# An antibody Fv against phosphoribosyl-ATP pyrophosphatase

Target, a phosphoribosyl-ATP pyrophosphatase from the Terrabacteria group: MLRELESIIQDRKTNPREGSYTTTLFNAGIHKISQKVGEEAVEVIVAALGQTRAEQIGELSDLFYHTFVLMAQLDLTLDDVEAELRKRHTR

Starting Fv: VH: QVQLVQSGAEVKKPGASVKVSCKASGYTSRHYFMHWVRQAPGQGLEWVGWINIHEGPTFYAQKFRGRVTMTRDTSISTAYMELSRLRSDDTAVYYCARSDVHDDSQRMDYWGRGTLVTVSS VL: QAVLTQPPSVSGAPGQRVTISCTGSSSNNLGRYYVHWYQQLPGTAPKLLIYGDSDRASGVPDRFSGSKSGTSASLAITGLQAEDEADYYCQSYDSSLSALVFGGGTQLTVL

Here is the predicted structure of the unmutated complex.
Amino acid sequence: MLRELESIIQDRKTNPREGSYTTTLFNAGIHKISQKVGEEAVEVIVAALGQTRAEQIGELSDLFYHTFVLMAQLDLTLDDVEAELRKRHTR
Amino acid sequence: QVQLVQSGAEVKKPGASVKVSCKASGYTSRHYFMHWVRQAPGQGLEWVGWINIHEGPTFYAQKFRGRVTMTRDTSISTAYMELSRLRSDDTAVYYCARSDVHDDSQRMDYWGRGTLVTVSS
Amino acid sequence: QAVLTQPPSVSGAPGQRVTISCTGSSSNNLGRYYVHWYQQLPGTAPKLLIYGDSDRASGVPDRFSGSKSGTSASLAITGLQAEDEADYYCQSYDSSLSALVFGGGTQLTVL
């Protein structure tokens, strides 16, 4: 699912759709996208400290979603991140 | 479970306005679009628009711009659709339906039971 | 004038396979955007059946399937049952209208 989510977000960047939340993020730009990543990270912390398992999974999913929007904005891919993590592991 | 509970049937005269409500419960995420979709008697489904419940922006089908206003009250988990300058061809069942904001597909995964709005002289 | 074209009606006998088509355009809707399918039983609200062209919604039996090729999408129902008698709608986004759009609907009759 995460690679599929990446593909969906990358497609929406190259093929904007009026009324798409993802398109509004790309149109707003790096500062708004970065703000959303920070907000969702805080929501994950709040969920971890006092919310249900379902709420915790939901907030983590929202953080991943916005992180992939940020990555697309920066022209970074999941492959780039995995390559770095593999390099650290195989040292 | 997610439930969408809509307000009761309305009878209006041409030229009046109607405001339909849709109360949501059972959600684990607050980031959703509330869509409004109508169905005239014996006819198909027609998308009216959506409101982003968490952030507030709206998006309306061009046919309804200038006549429709969508609002929400997050303190009671309720969305509203107001349609003004009613005509007889606005007679329909008005459904609310939800989609997840972070799901780019905009599939409507939960639906209210509908509110019949009758416009007659 | 429906942007997405469905046949007005389709029929089949119990146990048979039926298909419901949904035809649009390559540039404005089905060629670029997902199709979703909804079932509307008599006197009830629509219910999501298929999303993202081919994925079944939660609780939907395997005998329902969706596919999309070019400007055409198809809902297939195998092992047809009396309870499948309903109206079926395809739905997508249309860029020329800047709107979500539904097909005109297909009435399925089980004979």
């Amino acid at each position: 699912m995460l690679r599929e989510l990446e593909s969906i977000i990358q497609d929406r960047k190259t093929n904007p759709r009026e009324g798409s939340y993802t398109t509004t993020l790309f149109n707003a730009g790096i500062h708004k996208i970065s703000q959303k990543v920070g907000e969702e990270a805080v929501e994950v912390i709040v969920a971890a400290l006092g919310q249900t398992r379902a709420e915790q999974i939901g907030e983590l999913s929202d953080l991943f979603y916005h992180t992939f929007v940020l990555m697309a904005q920066l022209d970074l891919t999941l492959d780039d991140v995995e390559a770095e993590l593999r390099k650290r592991h195989t040292r | 479970q997610v439930q969408l509970v809509q307000s009761g049937a309305e009878v209006k005269k041409p030229g009046a306005s109607v405001k339909v409500s849709c109360k949501a419960s059972g959600y684990t995420s607050r980031h959703y679009f509330m869509h409004w979709v109508r169905q005239a008697p014996g006819q198909g489904l027609e998308w009216v628009g959506w409101i982003n419940i968490h952030e507030g922006p709206t998006f309306y089908a061009q046919k309804f711009r200038g006549r429709v206003t969508m609002t929400r009250d997050t303190s009671i988990s309720t969305a509203y659709m107001e349609l003004s300058r009613l005509r007889s061809d606005d007679t329909a069942v008005y459904y609310c339906a939800r989609s997840d904001v972070h799901d780019d597909s905009q599939r409507m995964d939960y639906w209210g039971r509908g509110t019949l709005v009758t416009v007659s002289s | 004038q429906a942007v997405l074209t469905q046949p007005p009606s389709v029929s089949g006998a119990p146990g048979q396979r039926v298909t419901i088509s949904c035809t649009g355009s390559s540039s404005n809707n089905l060629g670029r955007y997902y199709v979703h399918w909804y079932q509307q039983l008599p006197g009830t609200a629509p219910k999501l059946l298929i999303y993202g062209d081919s994925d079944r919604a939660s609780g939907v039996p395997d005998r329902f399937s969706g596919s999309k090729s070019g400007t055409s999408a198809s809902l297939a129902i195998t092992g047809l049952q009396a309870e499948d008698e309903a109206d079926y709608y395809c739905q997508s986004y249309d860029s020329s209208l800047s709107a979500l759009v539904f097909g005109g609907g297909t009435q399925l009759t089980v004979l």

The site combined a target loop, R17 to S20, with helical surfaces carrying Y21, Y65 and H66, the basic R12, K32 and K36, and the acidic E39, E40, E43 and D62. Target residues have no prefix, while H: and L: mark the antibody's heavy and light chains, each numbered sequentially.

All structures and outcomes here were predicted by a model rather than measured, and real binding may differ. Each variant was made from the parent sequence, the best design up to that point, and compared with it.

## The heavy-chain loops around Y21

With H:V101A + H:H102F in CDR-H3, predicted affinity was far lower. In the parent sequence, both residues had rested against Y21, and H:H102 had also touched Y65 and H66 and hydrogen-bonded to D62. The variant could not be placed reliably on the target, so its contacts offered no explanation.

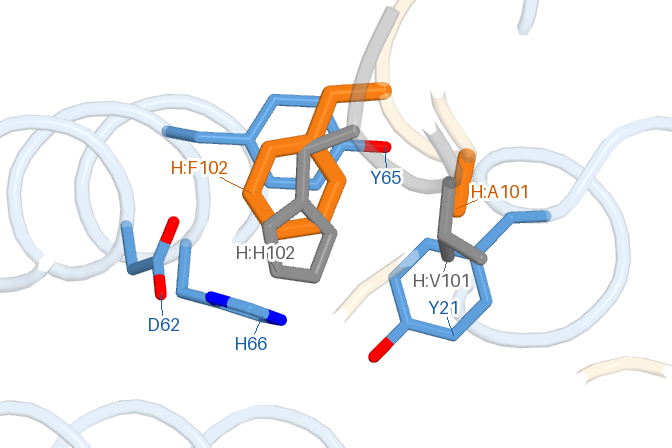
H:V101A + H:H102F, with old side chains in gray, new ones in orange, and target residues Y21, D62, Y65 and H66 in blue. In every panel, a dashed line is a polar contact in that particular model; only those that persist from model to model count as bonds in the text.

H:H102T alone improved the modelled interface and was carried forward. Threonine kept only the contact with Y65, giving up even the hydrogen bond to D62. Elsewhere, H:R30, H:H31 and H:F33 gained packing against E43, E40 and Y21, respectively, and L:D55 no longer lay near the like-charged E4, although H:D104 lost its packing on R12. A smaller side chain may have let CDR-H1 settle closer to the target.

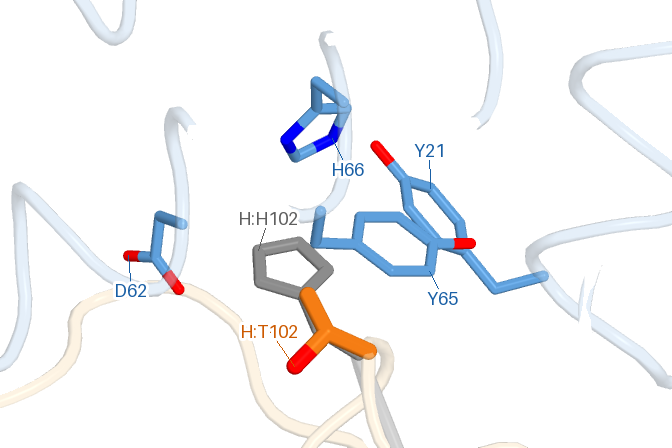
H:H102T beside target residues Y21, D62, Y65 and H66.

The pair H:F33Y + H:T102F lowered predicted affinity sharply. H:F102 reached Y21, D62, Y65 and H66, much as histidine had, while H:Y33 traded packing on Y21 for a hydrogen bond to the G19 backbone. The salt bridge from H:R30 to E43 disappeared, as did the packing of H:H31 on E40 and H:F59 on G19. This variant could not separate the effects of its two changes.

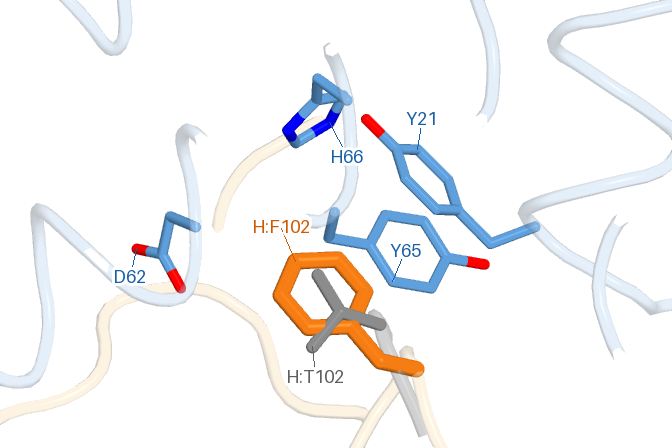
H:T102F with target residues Y21, D62, Y65 and H66.

In CDR-H2, H:N52I made the modelled interface deteriorate badly. Asparagine had only grazed Y21, whereas isoleucine packed against it, but H:E55 lost a salt bridge to K32 and H:D104 a hydrogen bond to S20. The new hydrophobic contact seemed to come at the expense of polar ones elsewhere.

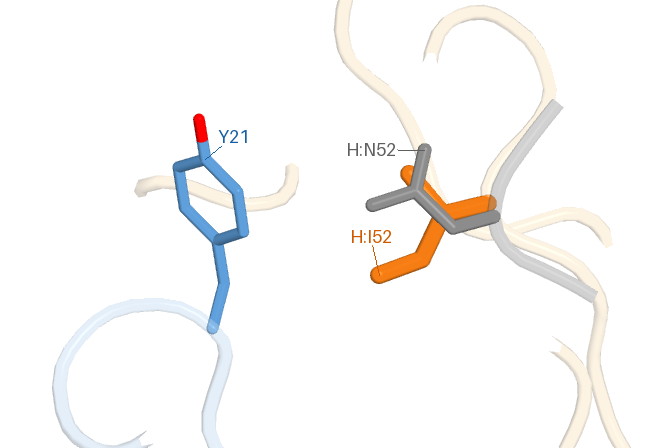
H:N52I next to target residue Y21.

Predicted affinity was also much lower for H:H31Y in CDR-H1. Histidine had touched and hydrogen-bonded to E40. Tyrosine kept that bond, added one to K36 and spread over Y21, D62 and H66. Despite further gains at H:H54 and H:D104, H:F33 came off Y21 and H:F59 off G19, suggesting that the larger ring disturbed the seating of the heavy chain.

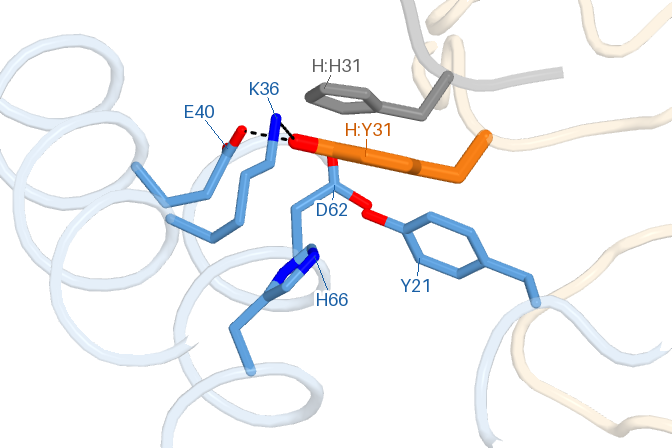
H:H31Y among target residues Y21, K36, E40, D62 and H66.

Back in CDR-H3, H:V101M gave far lower predicted affinity. Methionine lay against Y21 as valine had, and H:H31 gained a contact with H66. These contacts did not explain the loss, though a long, flexible side chain may have fitted less well than compact valine.

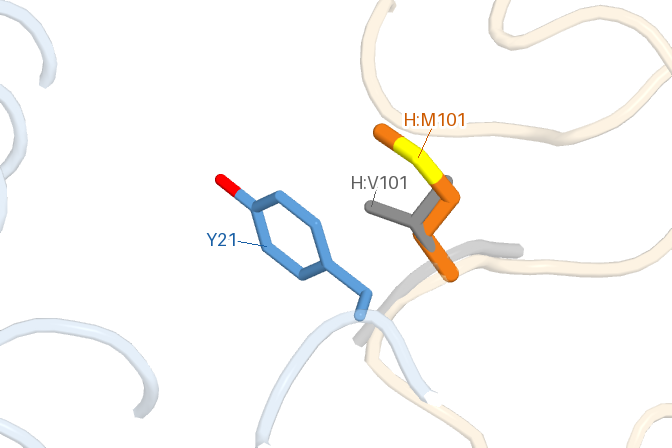
H:V101M next to target residue Y21.

## The target loop from R17 to S20

The modelled interface deteriorated greatly with H:Q106A + L:R32S. H:Q106 in CDR-H3 had hydrogen-bonded to the G19 backbone, while L:R32 in CDR-L1 had only brushed N15. No dependable pose emerged for the variant. Removal of the glutamine's bond was a plausible cause, but neither change was tested alone.

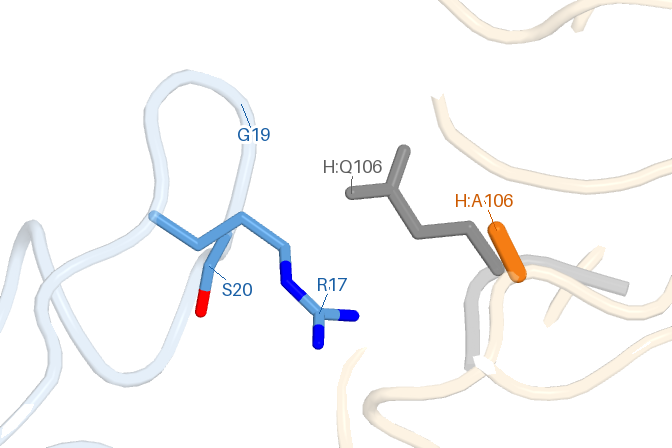
H:Q106A with target residues R17, G19 and S20.

For H:N52Y + L:Y93D, predicted affinity was again much lower. H:Y52 packed on Y21, which asparagine had scarcely reached. In CDR-L3, L:D93 stayed against R17 and formed a salt bridge with it, but lacked the tyrosine's hydrogen bond to the E18 backbone. H:Q106 also lost its bond to G19. Either a looser hold on the loop backbone or the bulk at H:52 could have been responsible.

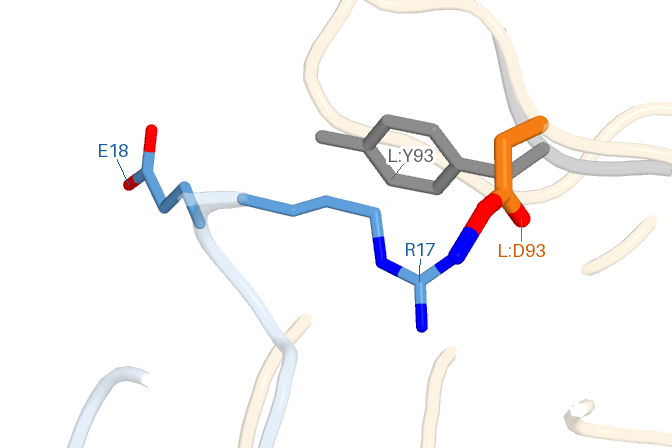
L:Y93D beside target residues R17 and E18.

L:Y33D in CDR-L1 gave higher predicted affinity and joined H:H102T in the parent sequence. Tyrosine had leaned on R17, and aspartate formed a salt bridge with it instead. Unlike L:Y93, this tyrosine had no backbone hydrogen bond to give up, which may have made it a better place to pair a negative charge with the arginine.

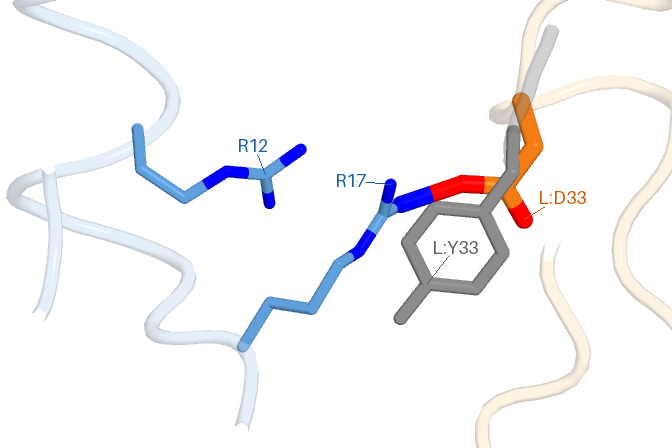
L:Y33D with target residues R12 and R17.

Tested alone, H:F33Y caused the modelled interface to deteriorate markedly. Packing on Y21 gave way to hydrogen bonds with the backbone at G19 and Y21, and H:F59 lost contact with G19. The only chemical addition was a hydroxyl, and satisfying it apparently drew the ring away from a more useful nonpolar contact.

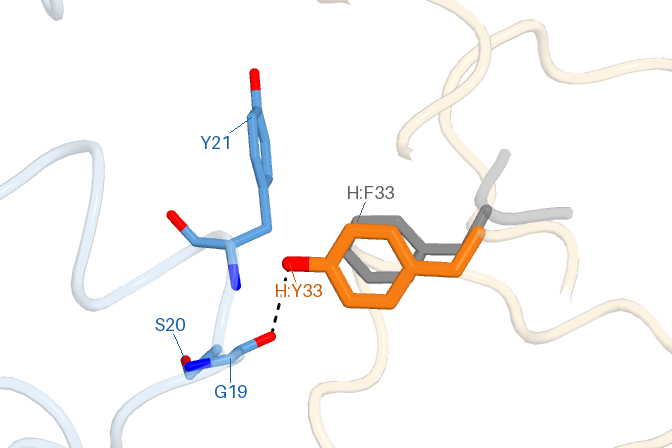
H:F33Y beside target residues G19, S20 and Y21.

H:F59K + L:S98R left predicted affinity far lower. Both new side chains formed salt bridges with E18, and L:Y93 gained packing on it. In exchange, the phenylalanine's cover over E18 and G19 and the serine's hydrogen bond to E18 were lost. Long cationic side chains sharing a glutamate were probably a poor substitute, though their separate effects remained unknown.

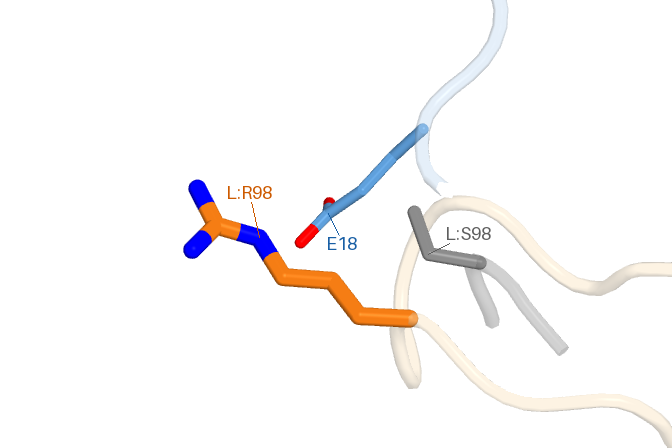
L:S98R next to target residue E18.

## The acidic helical surface and CDR-H3

With H:R30Y in CDR-H1, predicted affinity was essentially unchanged, and the parent sequence was kept. Arginine had formed salt bridges with E43 and E59, whereas tyrosine made no consistent contact with the target. Those bridges therefore appeared to contribute little, as is common for charge pairs exposed to water.

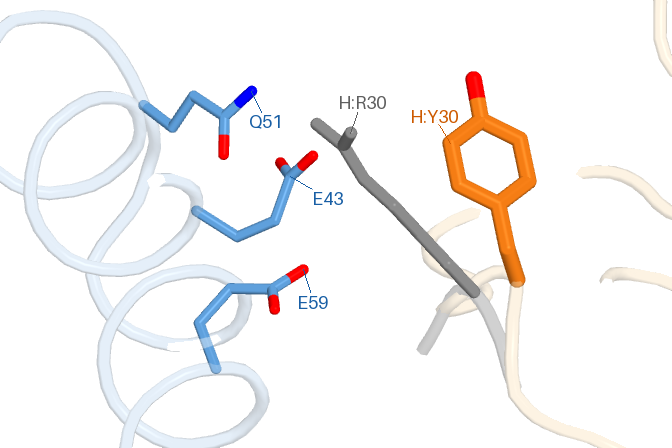
H:R30Y with target residues E43, Q51 and E59.

Combining H:V101A + H:T102F made the modelled interface deteriorate severely. Alanine still touched Y21, and phenylalanine extended beyond Y65 to Y21, D62 and H66. H:E55 moved onto Y21 and away from E39. As in the earlier variant with H:T102F, H:R30 lost its bridge to E43 and H:H31 its packing on E40, which cast suspicion on the shared phenylalanine without isolating it.

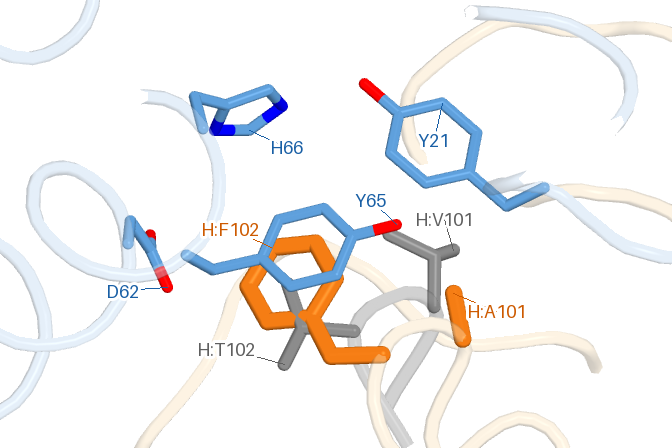
H:V101A + H:T102F among target residues Y21, D62, Y65 and H66.

The modelled interface improved with H:H31N + H:H54R, and both changes entered the parent sequence. H:N31 kept the hydrogen bond to E40 and added one to D62, in place of histidine's packing on both. In CDR-H2, H:H54 had hardly reached K36 and E39, but arginine formed salt bridges with E40 and E43, despite lying near the positive K36. Both side chains suited a surface rich in carboxylates, and neither could be credited alone.

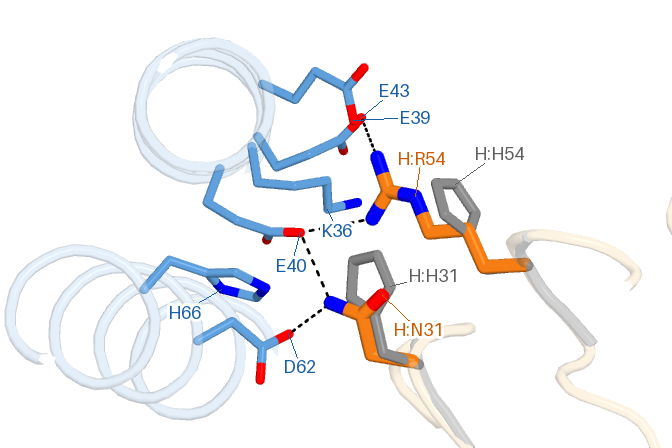
H:H31N + H:H54R with target residues K36, E39, E40, E43, D62 and H66.

H:D104A in CDR-H3 lowered predicted affinity steeply. Aspartate had packed on I8, paired with R12 and hydrogen-bonded to S20. Alanine retained only a glancing contact with I8, and H:N31 lost its bond to E40 as well. The carboxylate seemed to anchor CDR-H3 to the basic part of the site.

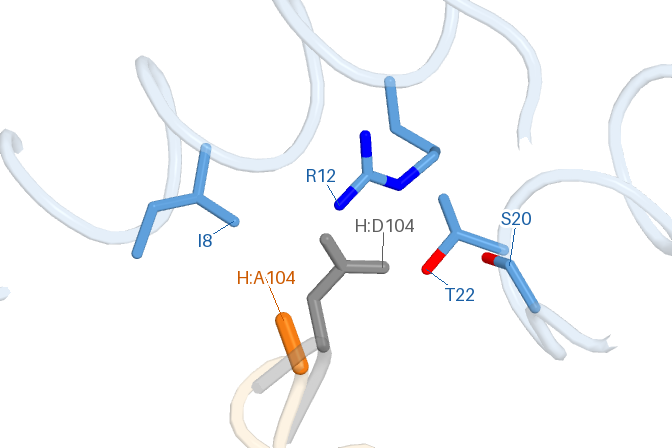
H:D104A beside target residues I8, R12, S20 and T22.

The variant H:N31H + H:V101A had much lower predicted affinity. The restored histidine bonded to E40 and packed on D62 and H66, but lacked asparagine's hydrogen bond to D62. Alanine stayed on Y21, and H:Q106 gained a bond to R17. The cost could have come from the missing D62 bond, the smaller side chain against Y21, or both.

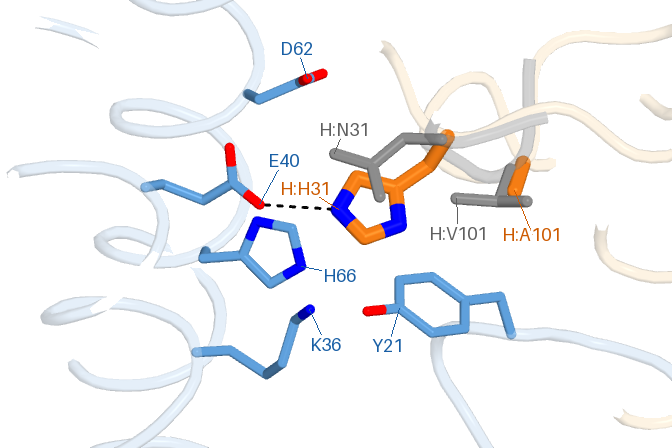
H:N31H + H:V101A with target residues Y21, K36, E40, D62 and H66.

With H:T102F on its own, the modelled interface deteriorated strongly. The ring again covered Y21, D62, Y65 and H66, where threonine had touched only Y65, and H:F33 lost its packing on Y21. Relief of the like-charge contact between H:D100 and D62 did not compensate. Phenylalanine was thus harmful by itself, probably because a ring here crowded out neighbouring contacts.

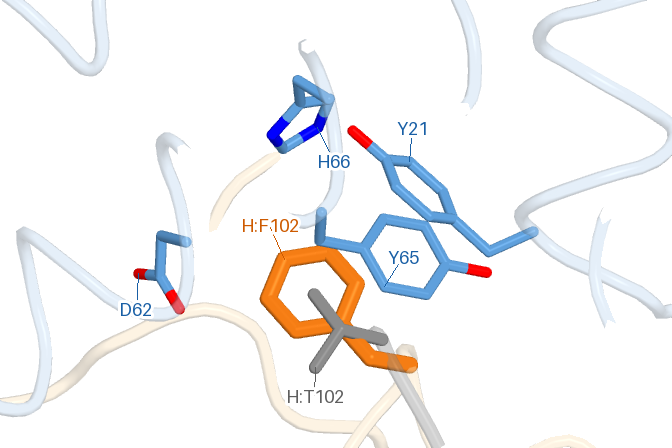
H:T102F beside target residues Y21, D62, Y65 and H66.

## The whole interface

The best design carried H:H31N + H:H54R + H:H102T + L:Y33D. Its predicted affinity was far higher than that of the starting Fv, and its interface was modelled with confidence.

Final Fv: VH: QVQLVQSGAEVKKPGASVKVSCKASGYTSRNYFMHWVRQAPGQGLEWVGWINIREGPTFYAQKFRGRVTMTRDTSISTAYMELSRLRSDDTAVYYCARSDVTDDSQRMDYWGRGTLVTVSS VL: QAVLTQPPSVSGAPGQRVTISCTGSSSNNLGRDYVHWYQQLPGTAPKLLIYGDSDRASGVPDRFSGSKSGTSASLAITGLQAEDEADYYCQSYDSSLSALVFGGGTQLTVL

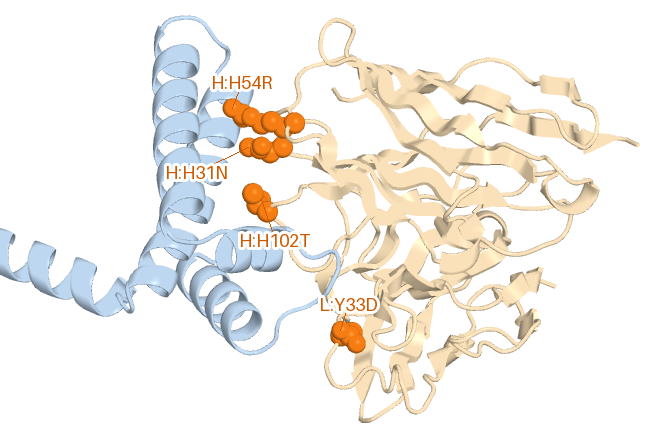
The final complex, with the target in pale blue, the Fv in pale orange and the side chains that differ from the start as orange spheres.

Around Y21 and Y65, the predictions favored phenylalanine at H:33, compact valine at H:101 and small polar residues at H:52 and H:102. They also favored matching charge to each part of the site: carboxylates at H:104 and L:33 for R12 and R17, and the combination of H:N31 and H:R54 for E40, E43 and D62. The target loop was best held by aromatic packing from H:F59 and the unvaried H:W50, with hydrogen bonds from H:Q106, L:Y93 and L:S98, although the evidence there came only from paired changes.

The predictions disfavored rings at H:102, tyrosine at H:31 or H:33, methionine at H:101, larger hydrophobic residues at H:52 and removal of the H:104 carboxylate. Added contacts at one position generally failed to raise predicted affinity when they cost existing packing on Y21 or hydrogen bonds to the target loop.